User: What surface does this nanobody cover on its target, a Clostridium ribonuclease H family protein?
Target: MKYRLYVSGFCNETRNYESNMGIGGVILNDNGYEKVFSKEIGKGSIIEAHIHGIIYGINEAIKAEKISDLTVYSTNLMIINYLKMKNVEVPRKIEDLIDKILKESEKLKITINYEYFEANEYKYVRNLAEEAIKI
Starting nanobody: DVQLQASGGGSVQAGGSLRLSCVASQNTDGYISMGWYRQVPGSQRERVALIYPTYASYAGSVEGRFTISRDNAKNSIYLQMNNLKPEDSAVYYCRASGEDIYWGQGTQVTVSS

Predicted structure:
Amino acid sequence: MKYRLYVSGFCNETRNYESNMGIGGVILNDNGYEKVFSKEIGKGSIIEAHIHGIIYGINEAIKAEKISDLTVYSTNLMIINYLKMKNVEVPRKIEDLIDKILKESEKLKITINYEYFEANEYKYVRNLAEEAIKI
Amino acid sequence: DVQLQASGGGSVQAGGSLRLSCVASQNTDGYISMGWYRQVPGSQRERVALIYPTYASYAGSVEGRFTISRDNAKNSIYLQMNNLKPEDSAVYYCRASGEDIYWGQGTQVTVSS
Repeated sequence: MKYRLYVSGFCNETRNYESNMGIGGVILNDNGYEKVFSKEIGKGSIIEAHIHGIIYGINEAIKAEKISDLTVYSTNLMIINYLKMKNVEVPRKIEDLIDKILKESEKLKITINYEYFEANEYKYVRNLAEEAIKI
Repeated sequence: DVQLQASGGGSVQAGGSLRLSCVASQNTDGYISMGWYRQVPGSQRERVALIYPTYASYAGSVEGRFTISRDNAKNSIYLQMNNLKPEDSAVYYCRASGEDIYWGQGTQVTVSS
């Protein structure tokens, strides 16, 4: 069965090198399956928040019944371009983090594709990441 | 809380068409999905159609006959129901899914053979 994961990350402070990270996402299929997550995941950068969101979302999606295909949608174009094996230069630290996604997904017996989406295309998902770190 | 108001139900003969409308009191693009469920007496509500920002999904029994659409400017969703069958007779409910599930009042659809 084919699933879609829409995921985004968020950080609440810009004056610190490490900010509180939130992730939010939805996991959907063509039969009305809807799973939501909104979670604070510690401290880090905005790019780390996105990467953690993708990893967390994939790990939640593989629990889904009869999953065979997953399309992962992220609001971070640089991450998506790298994951789709485009010729994109990224900082080494970011490369290592993105490669973790690829390494973990290669162990799975499902087809995974990566796509970009604009945050305004699915405002609910954007808001989930932000609301994860509100008190 | 969002308030949902469904309309457009009625009686038709088999093979006929109806168009349901649902007007929301707030923007319709702030949810996981919006859509239509239906219920016959003594049964649970069953999914008919859901609309997401980038696609729509349908119950197998209505696929190819029903089309869900959204007009964000009017805070509305619609269900175009073609080639109606007696099995489609039910109370149809508009639904928004987000932090909670919100339901409209039902609109009766009756399809006679």

Advisor: It covers target strands bearing Arg4, Tyr6, Leu28, Glu34 and Val36, the turn at Asp30 and Asn31, and the stretch from Tyr122 to Tyr124. Numbering is sequential along each chain, not an antibody scheme. All structures and effects here are computed predictions, with no binding measured. Each variant is compared with the reference, the best design so far.

User: Does the binder mutation Ser33Arg raise, lower or preserve binding?

Advisor: It sharply lowers predicted binding. Ser33 in CDR1 hydrogen-bonds to target Glu34, while the variant has no reliable pose. Arginine complements the charge but is probably too long to fit.

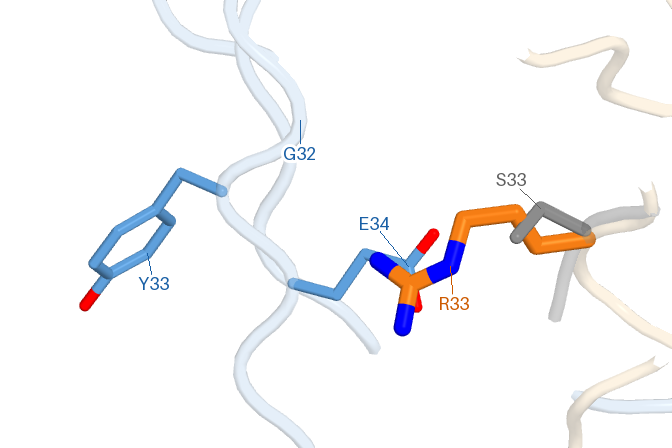
Ser33Arg overlaid on the reference pose near target Gly32, Tyr33 and Glu34, with the old side chain gray, the new orange and target residues blue. These views use one predicted model apiece and draw its polar contacts as dashes; only those that persist from model to model count as bonds in the text.

User: What is the effect of Ser97Thr on affinity?

Advisor: Predicted affinity decreases greatly. Ser97 in CDR3 hydrogen-bonds to target Glu34, which threonine only grazes. Its extra methyl may misalign the hydroxyl or crowd neighbouring residues.

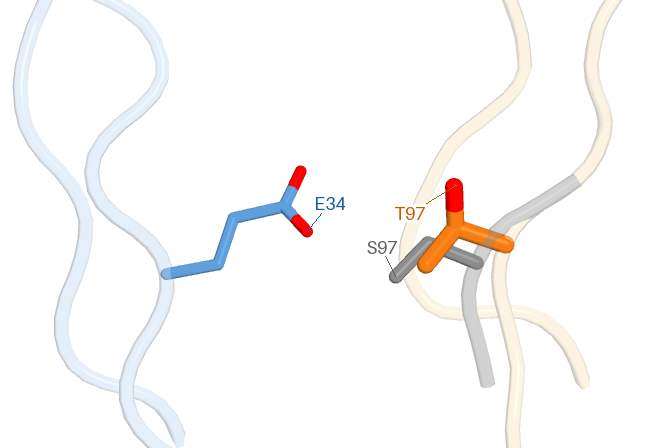
Ser97Thr beside target Glu34.

User: Does Ser33Asp make the association less stable?

Advisor: Yes, far less stable in the model, with no dependable pose. Aspartate would put a negative charge against target Glu34. Since arginine also fares badly, this position seems to need something small and neutral.

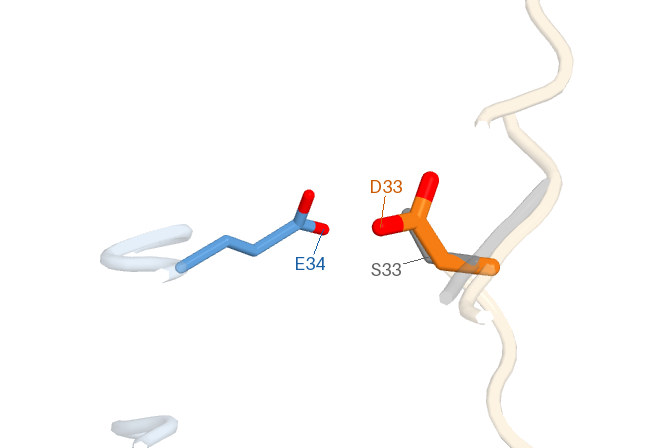
Ser33Asp overlaid on the reference pose beside target Glu34.

User: Does Gly98Pro weaken or strengthen the association?

Advisor: It is predicted to weaken it severely. Gly98 in CDR3 only brushes target Tyr124, so contacts hardly explain why the pose becomes uncertain. Proline may forbid a backbone shape that glycine allows.

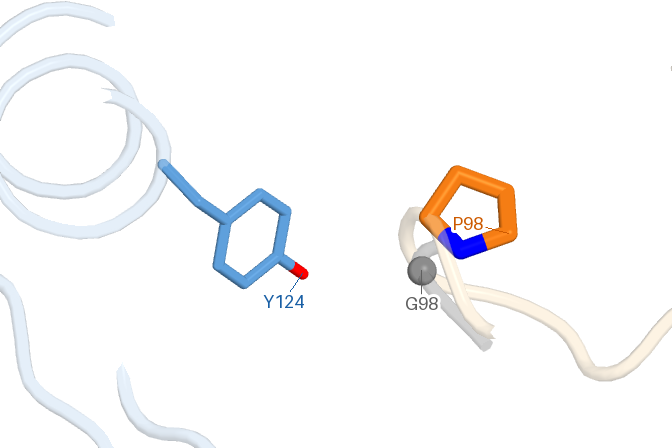
Gly98Pro beside target Tyr124.

User: Is Tyr58Ile expected to keep, gain or lose binding?

Advisor: It is likely to lose much of it, and no convincing pose emerges. Tyr58 in CDR2 scarcely meets target Asp30, so the cause is unclear. Its ring may support the nanobody's own structure.

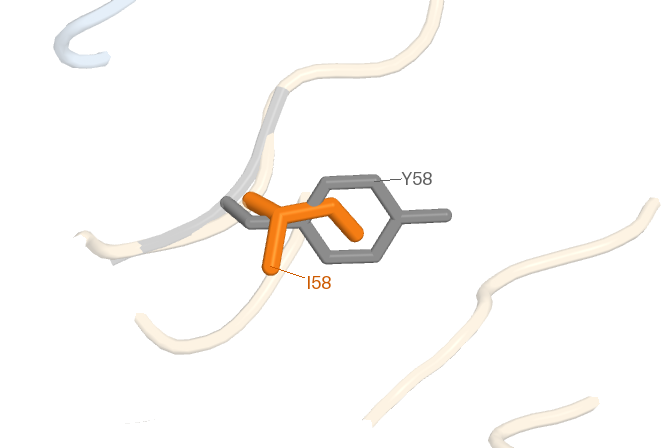
Tyr58Ile overlaid on the reference pose, with no target residue near enough to draw.

User: How does Tyr55His alter recognition of the target?

Advisor: Predicted recognition is essentially unchanged, and the reference stays. Tyr55 in CDR2 lies against target Arg4 and Leu28 and hydrogen-bonds to the backbone of target Asn29. Histidine keeps only the Arg4 packing but adds a hydrogen bond to that residue, apparently an even trade.

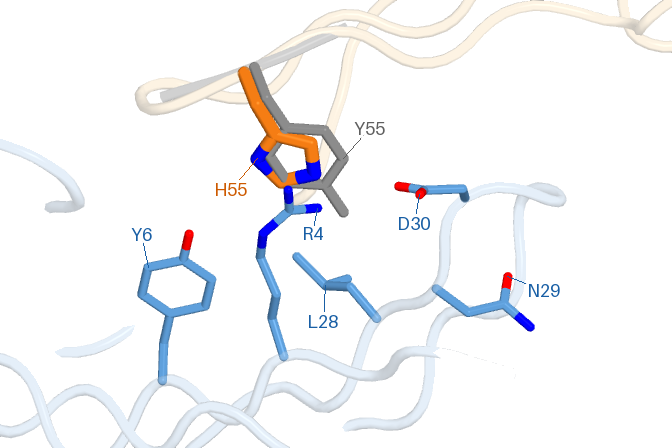
Tyr55His among target Arg4, Leu28 and Asn29.

User: Does Tyr31Arg raise, lower or preserve binding?

Advisor: It lowers predicted binding steeply, leaving no trustworthy pose. Tyr31 in CDR1 makes only glancing contact with target Tyr122 and Tyr124, which explains little. The ring may shape its loop, or target Lys123 and Arg126 may repel arginine.

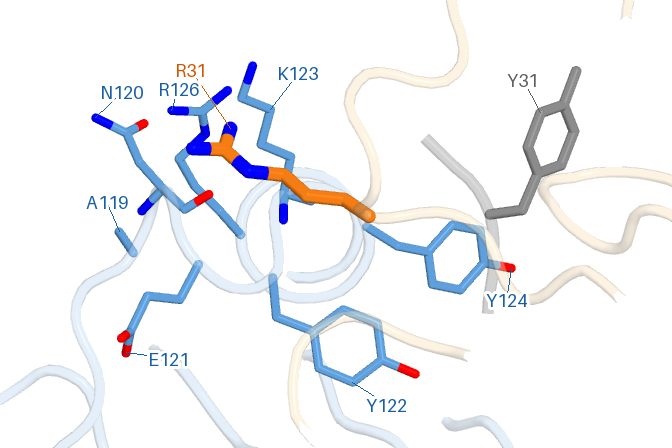
Tyr31Arg overlaid on the reference pose near target Tyr122, Lys123, Tyr124 and Arg126.

User: What does Pro53Arg do to affinity?

Advisor: Computed affinity falls a long way. Pro53 in CDR2 rests on target Tyr122, whereas the variant cannot be placed with confidence. A long, charged chain probably suits this aromatic surface less than a compact, rigid ring.

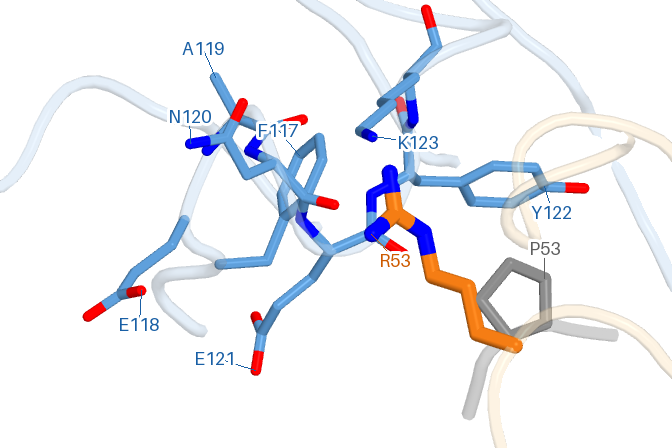
Pro53Arg overlaid on the reference pose near target Phe117, Glu121 and Tyr122.

User: Does Ile32Phe destabilise the complex?

Advisor: Yes, heavily, according to the prediction. Ile32 in CDR1 nestles against target Glu34, Val36 and Tyr124, and its backbone hydrogen-bonds to target Tyr122. Phenylalanine yields no reliable pose; though also hydrophobic, it probably overfills the space.

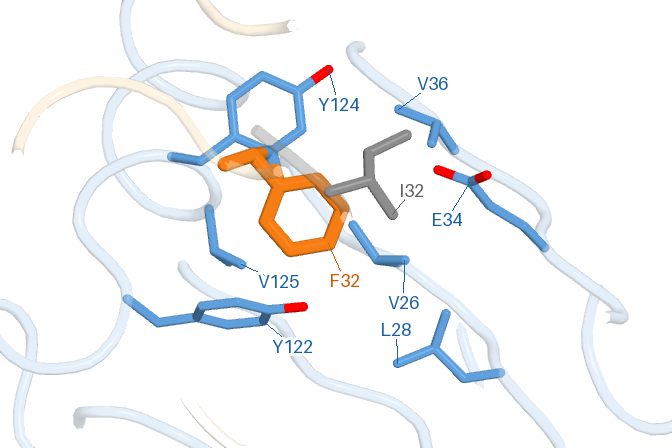
Ile32Phe among target Glu34, Val36, Tyr122 and Tyr124.

User: Does Thr54Leu weaken or strengthen the association?

Advisor: It weakens it in the model. Thr54 in CDR2 hydrogen-bonds to target Tyr6. Leucine instead packs against target Tyr6, Phe117 and Glu121, which seemingly does not repay the lost polar bond.

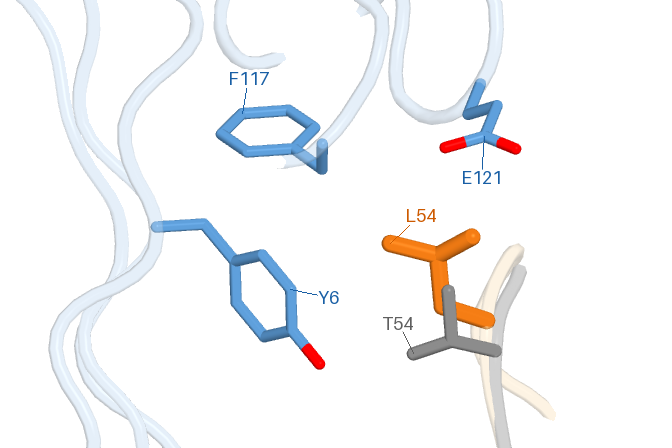
Thr54Leu near target Tyr6, Phe117 and Glu121.

User: Should Thr54His keep, gain or lose binding?

Advisor: It is expected to gain binding, and becomes the reference. Histidine keeps the hydrogen bond to target Tyr6, adds one to target Glu121 and leans on target Tyr73. Binder Pro53 also gains contact with that glutamate. A polar ring seems to supply extra packing without leucine's sacrifice.

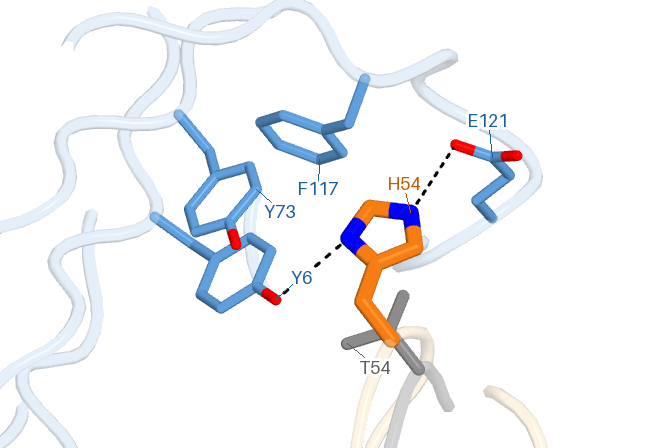
Thr54His among target Tyr6, Tyr73, Phe117 and Glu121.

User: How does Asp29Thr change recognition?

Advisor: Predicted recognition improves, so this mutation joins His54 in the reference. Asp29 in CDR1 packs against target Lys123 and forms a salt bridge with it. Thr29 instead rests on target Glu121 and makes backbone-to-backbone hydrogen bonds with target Lys123 and Tyr124, which plausibly outweigh the ion pair. Binder Pro53 trades target Glu121 for Tyr6, and binder His54 loses its bond to that glutamate.

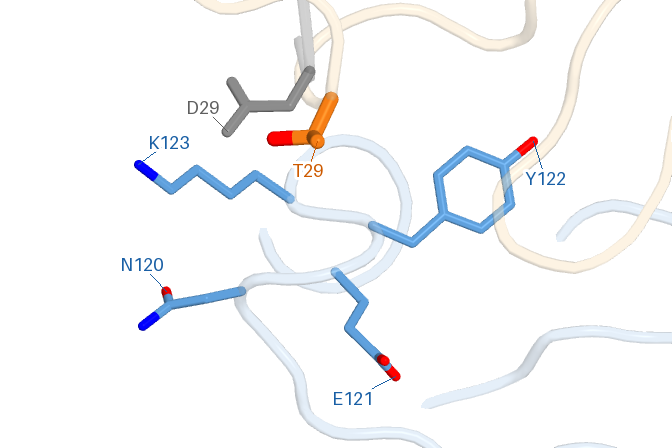
Asp29Thr beside target Asn120, Glu121, Tyr122 and Lys123.

User: Does Leu50Tyr raise, lower or preserve binding?

Advisor: It lowers predicted binding drastically, and the pose becomes doubtful. Leu50 in CDR2 only skims target Gly32 and Glu34. That light contact need not mean spare room, and tyrosine may crowd the glutamate's binder partners.

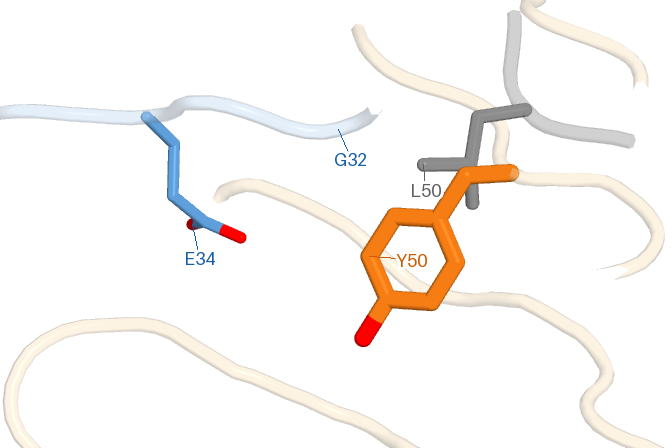
Leu50Tyr near target Gly32 and Glu34.

User: How does Pro53Asp affect affinity?

Advisor: Modelled affinity decreases sharply, with no credible pose. Pro53 now packs against target Tyr6 and Tyr122, and aspartate would bring a charge to those rings, near target Glu121. With both charges disfavoured, proline's nonpolar shape or rigidity probably matters.

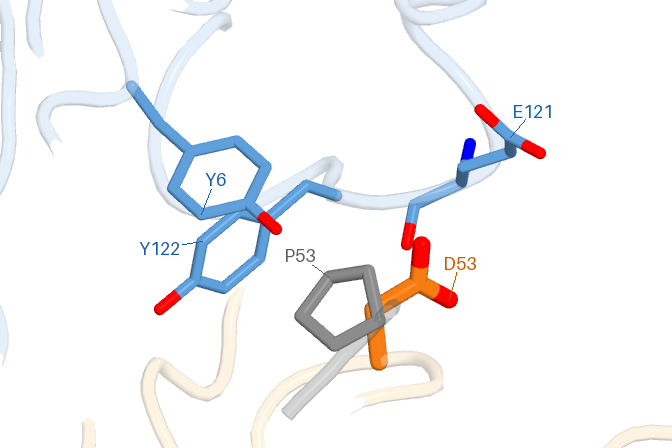
Pro53Asp overlaid on the reference pose near target Tyr6, Glu121 and Tyr122.

User: Does Tyr52Ile make the complex less stable?

Advisor: Yes, much less stable by prediction. Tyr52 in CDR2 packs against target Leu28 and Glu34 and hydrogen-bonds to the latter. Isoleucine gives no settled pose, presumably because it offers neither the broad ring nor the hydroxyl.

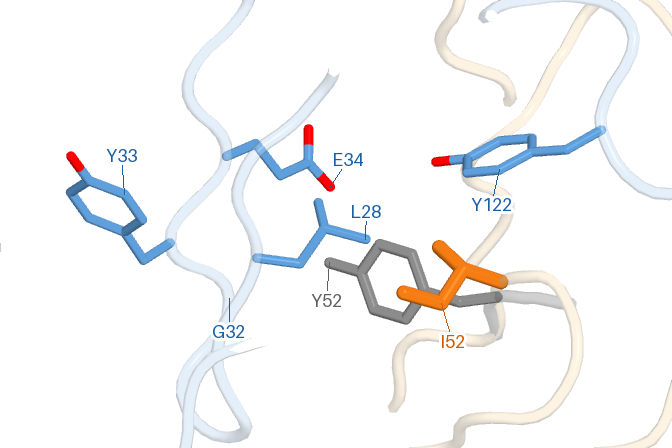
Tyr52Ile overlaid on the reference pose near target Leu28 and Glu34.

User: Does Tyr55Gly weaken or strengthen the association?

Advisor: It greatly weakens the predicted association. Tyr55 here covers target Arg4, Leu28 and Asp30 and bonds to the backbone of target Asn29; glycine retains just a faint touch on that arginine. Binder Arg47 also stops packing on target Asn31, and binder Ser97 loses its bond to target Glu34. A ring seems needed to fill this spot.

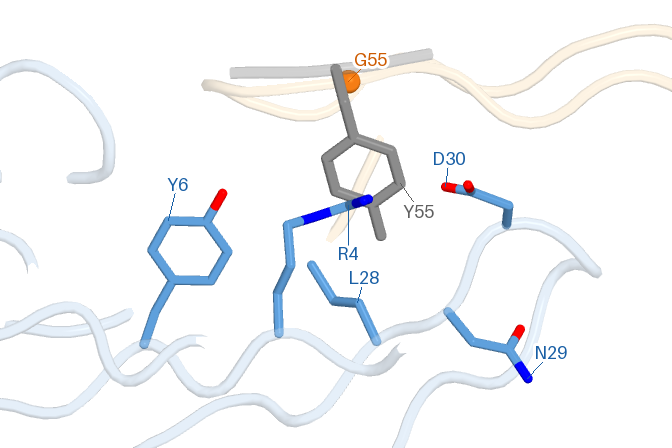
Tyr55Gly among target Arg4, Leu28, Asn29 and Asp30.

User: On the current reference, is Tyr55His expected to keep, gain or lose binding?

Advisor: It is likely to gain binding, and is carried forward. Histidine now keeps all of tyrosine's contacts while adding the hydrogen bond to target Arg4. Binder Ser57 swaps packing on target Asp30 for a bond to the backbone of target Gly32. The Arg47 packing and Ser97 bond disappear here too, so neither looks essential. This mutation made little difference earlier; Thr29 and His54 may together seat the loop more favourably.

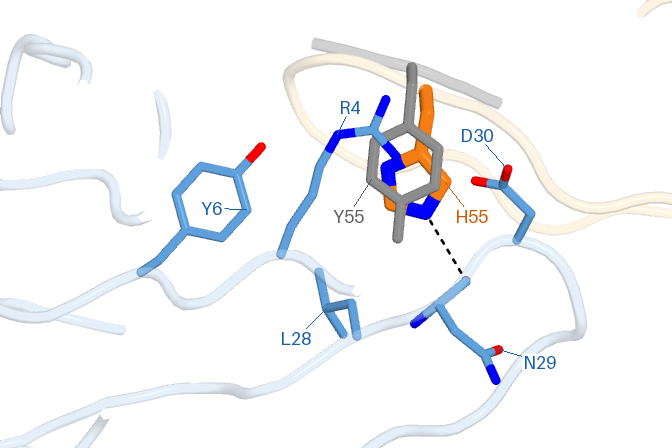
Tyr55His among target Arg4, Tyr6, Leu28, Asn29 and Asp30.

User: Which design comes out best overall?

Advisor: The one combining Asp29Thr, Thr54His and Tyr55His. It is predicted to bind far better than the start, with a confidently modelled interface.
Final nanobody: DVQLQASGGGSVQAGGSLRLSCVASQNTTGYISMGWYRQVPGSQRERVALIYPHHASYAGSVEGRFTISRDNAKNSIYLQMNNLKPEDSAVYYCRASGEDIYWGQGTQVTVSS

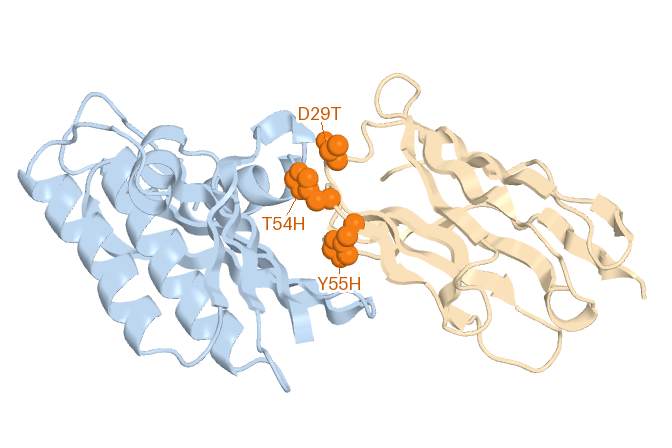
The final complex, with the target pale blue, the binder pale orange and the mutated side chains as orange spheres.

User: What does this target want from a binder?

Advisor: The predictions favor an interface carried by CDR1 and CDR2. Target Glu34 takes neutral hydrogen-bond donors: a small serine at binder position 33 and a tyrosine at 52, which also covers target Leu28. Compact nonpolar residues suit the neighbouring surface, with binder Ile32 against target Val36 and Tyr124, and binder Pro53 against target Tyr6 and Tyr122.

Polar rings are favored at binder positions 54 and 55, where histidines both pack and hydrogen-bond, to target Tyr6 and Arg4 respectively. At binder position 29, threonine with backbone bonds to target Lys123 and Tyr124 is preferred to the aspartate salt bridge.

The predictions disfavor charge at binder positions 33 and 53, extra bulk at 32, 50 and 97, leucine at 54, and losing the ring at 52 or 55. Binder Tyr31, Tyr58 and Gly98 also look best retained, however lightly they touch the target.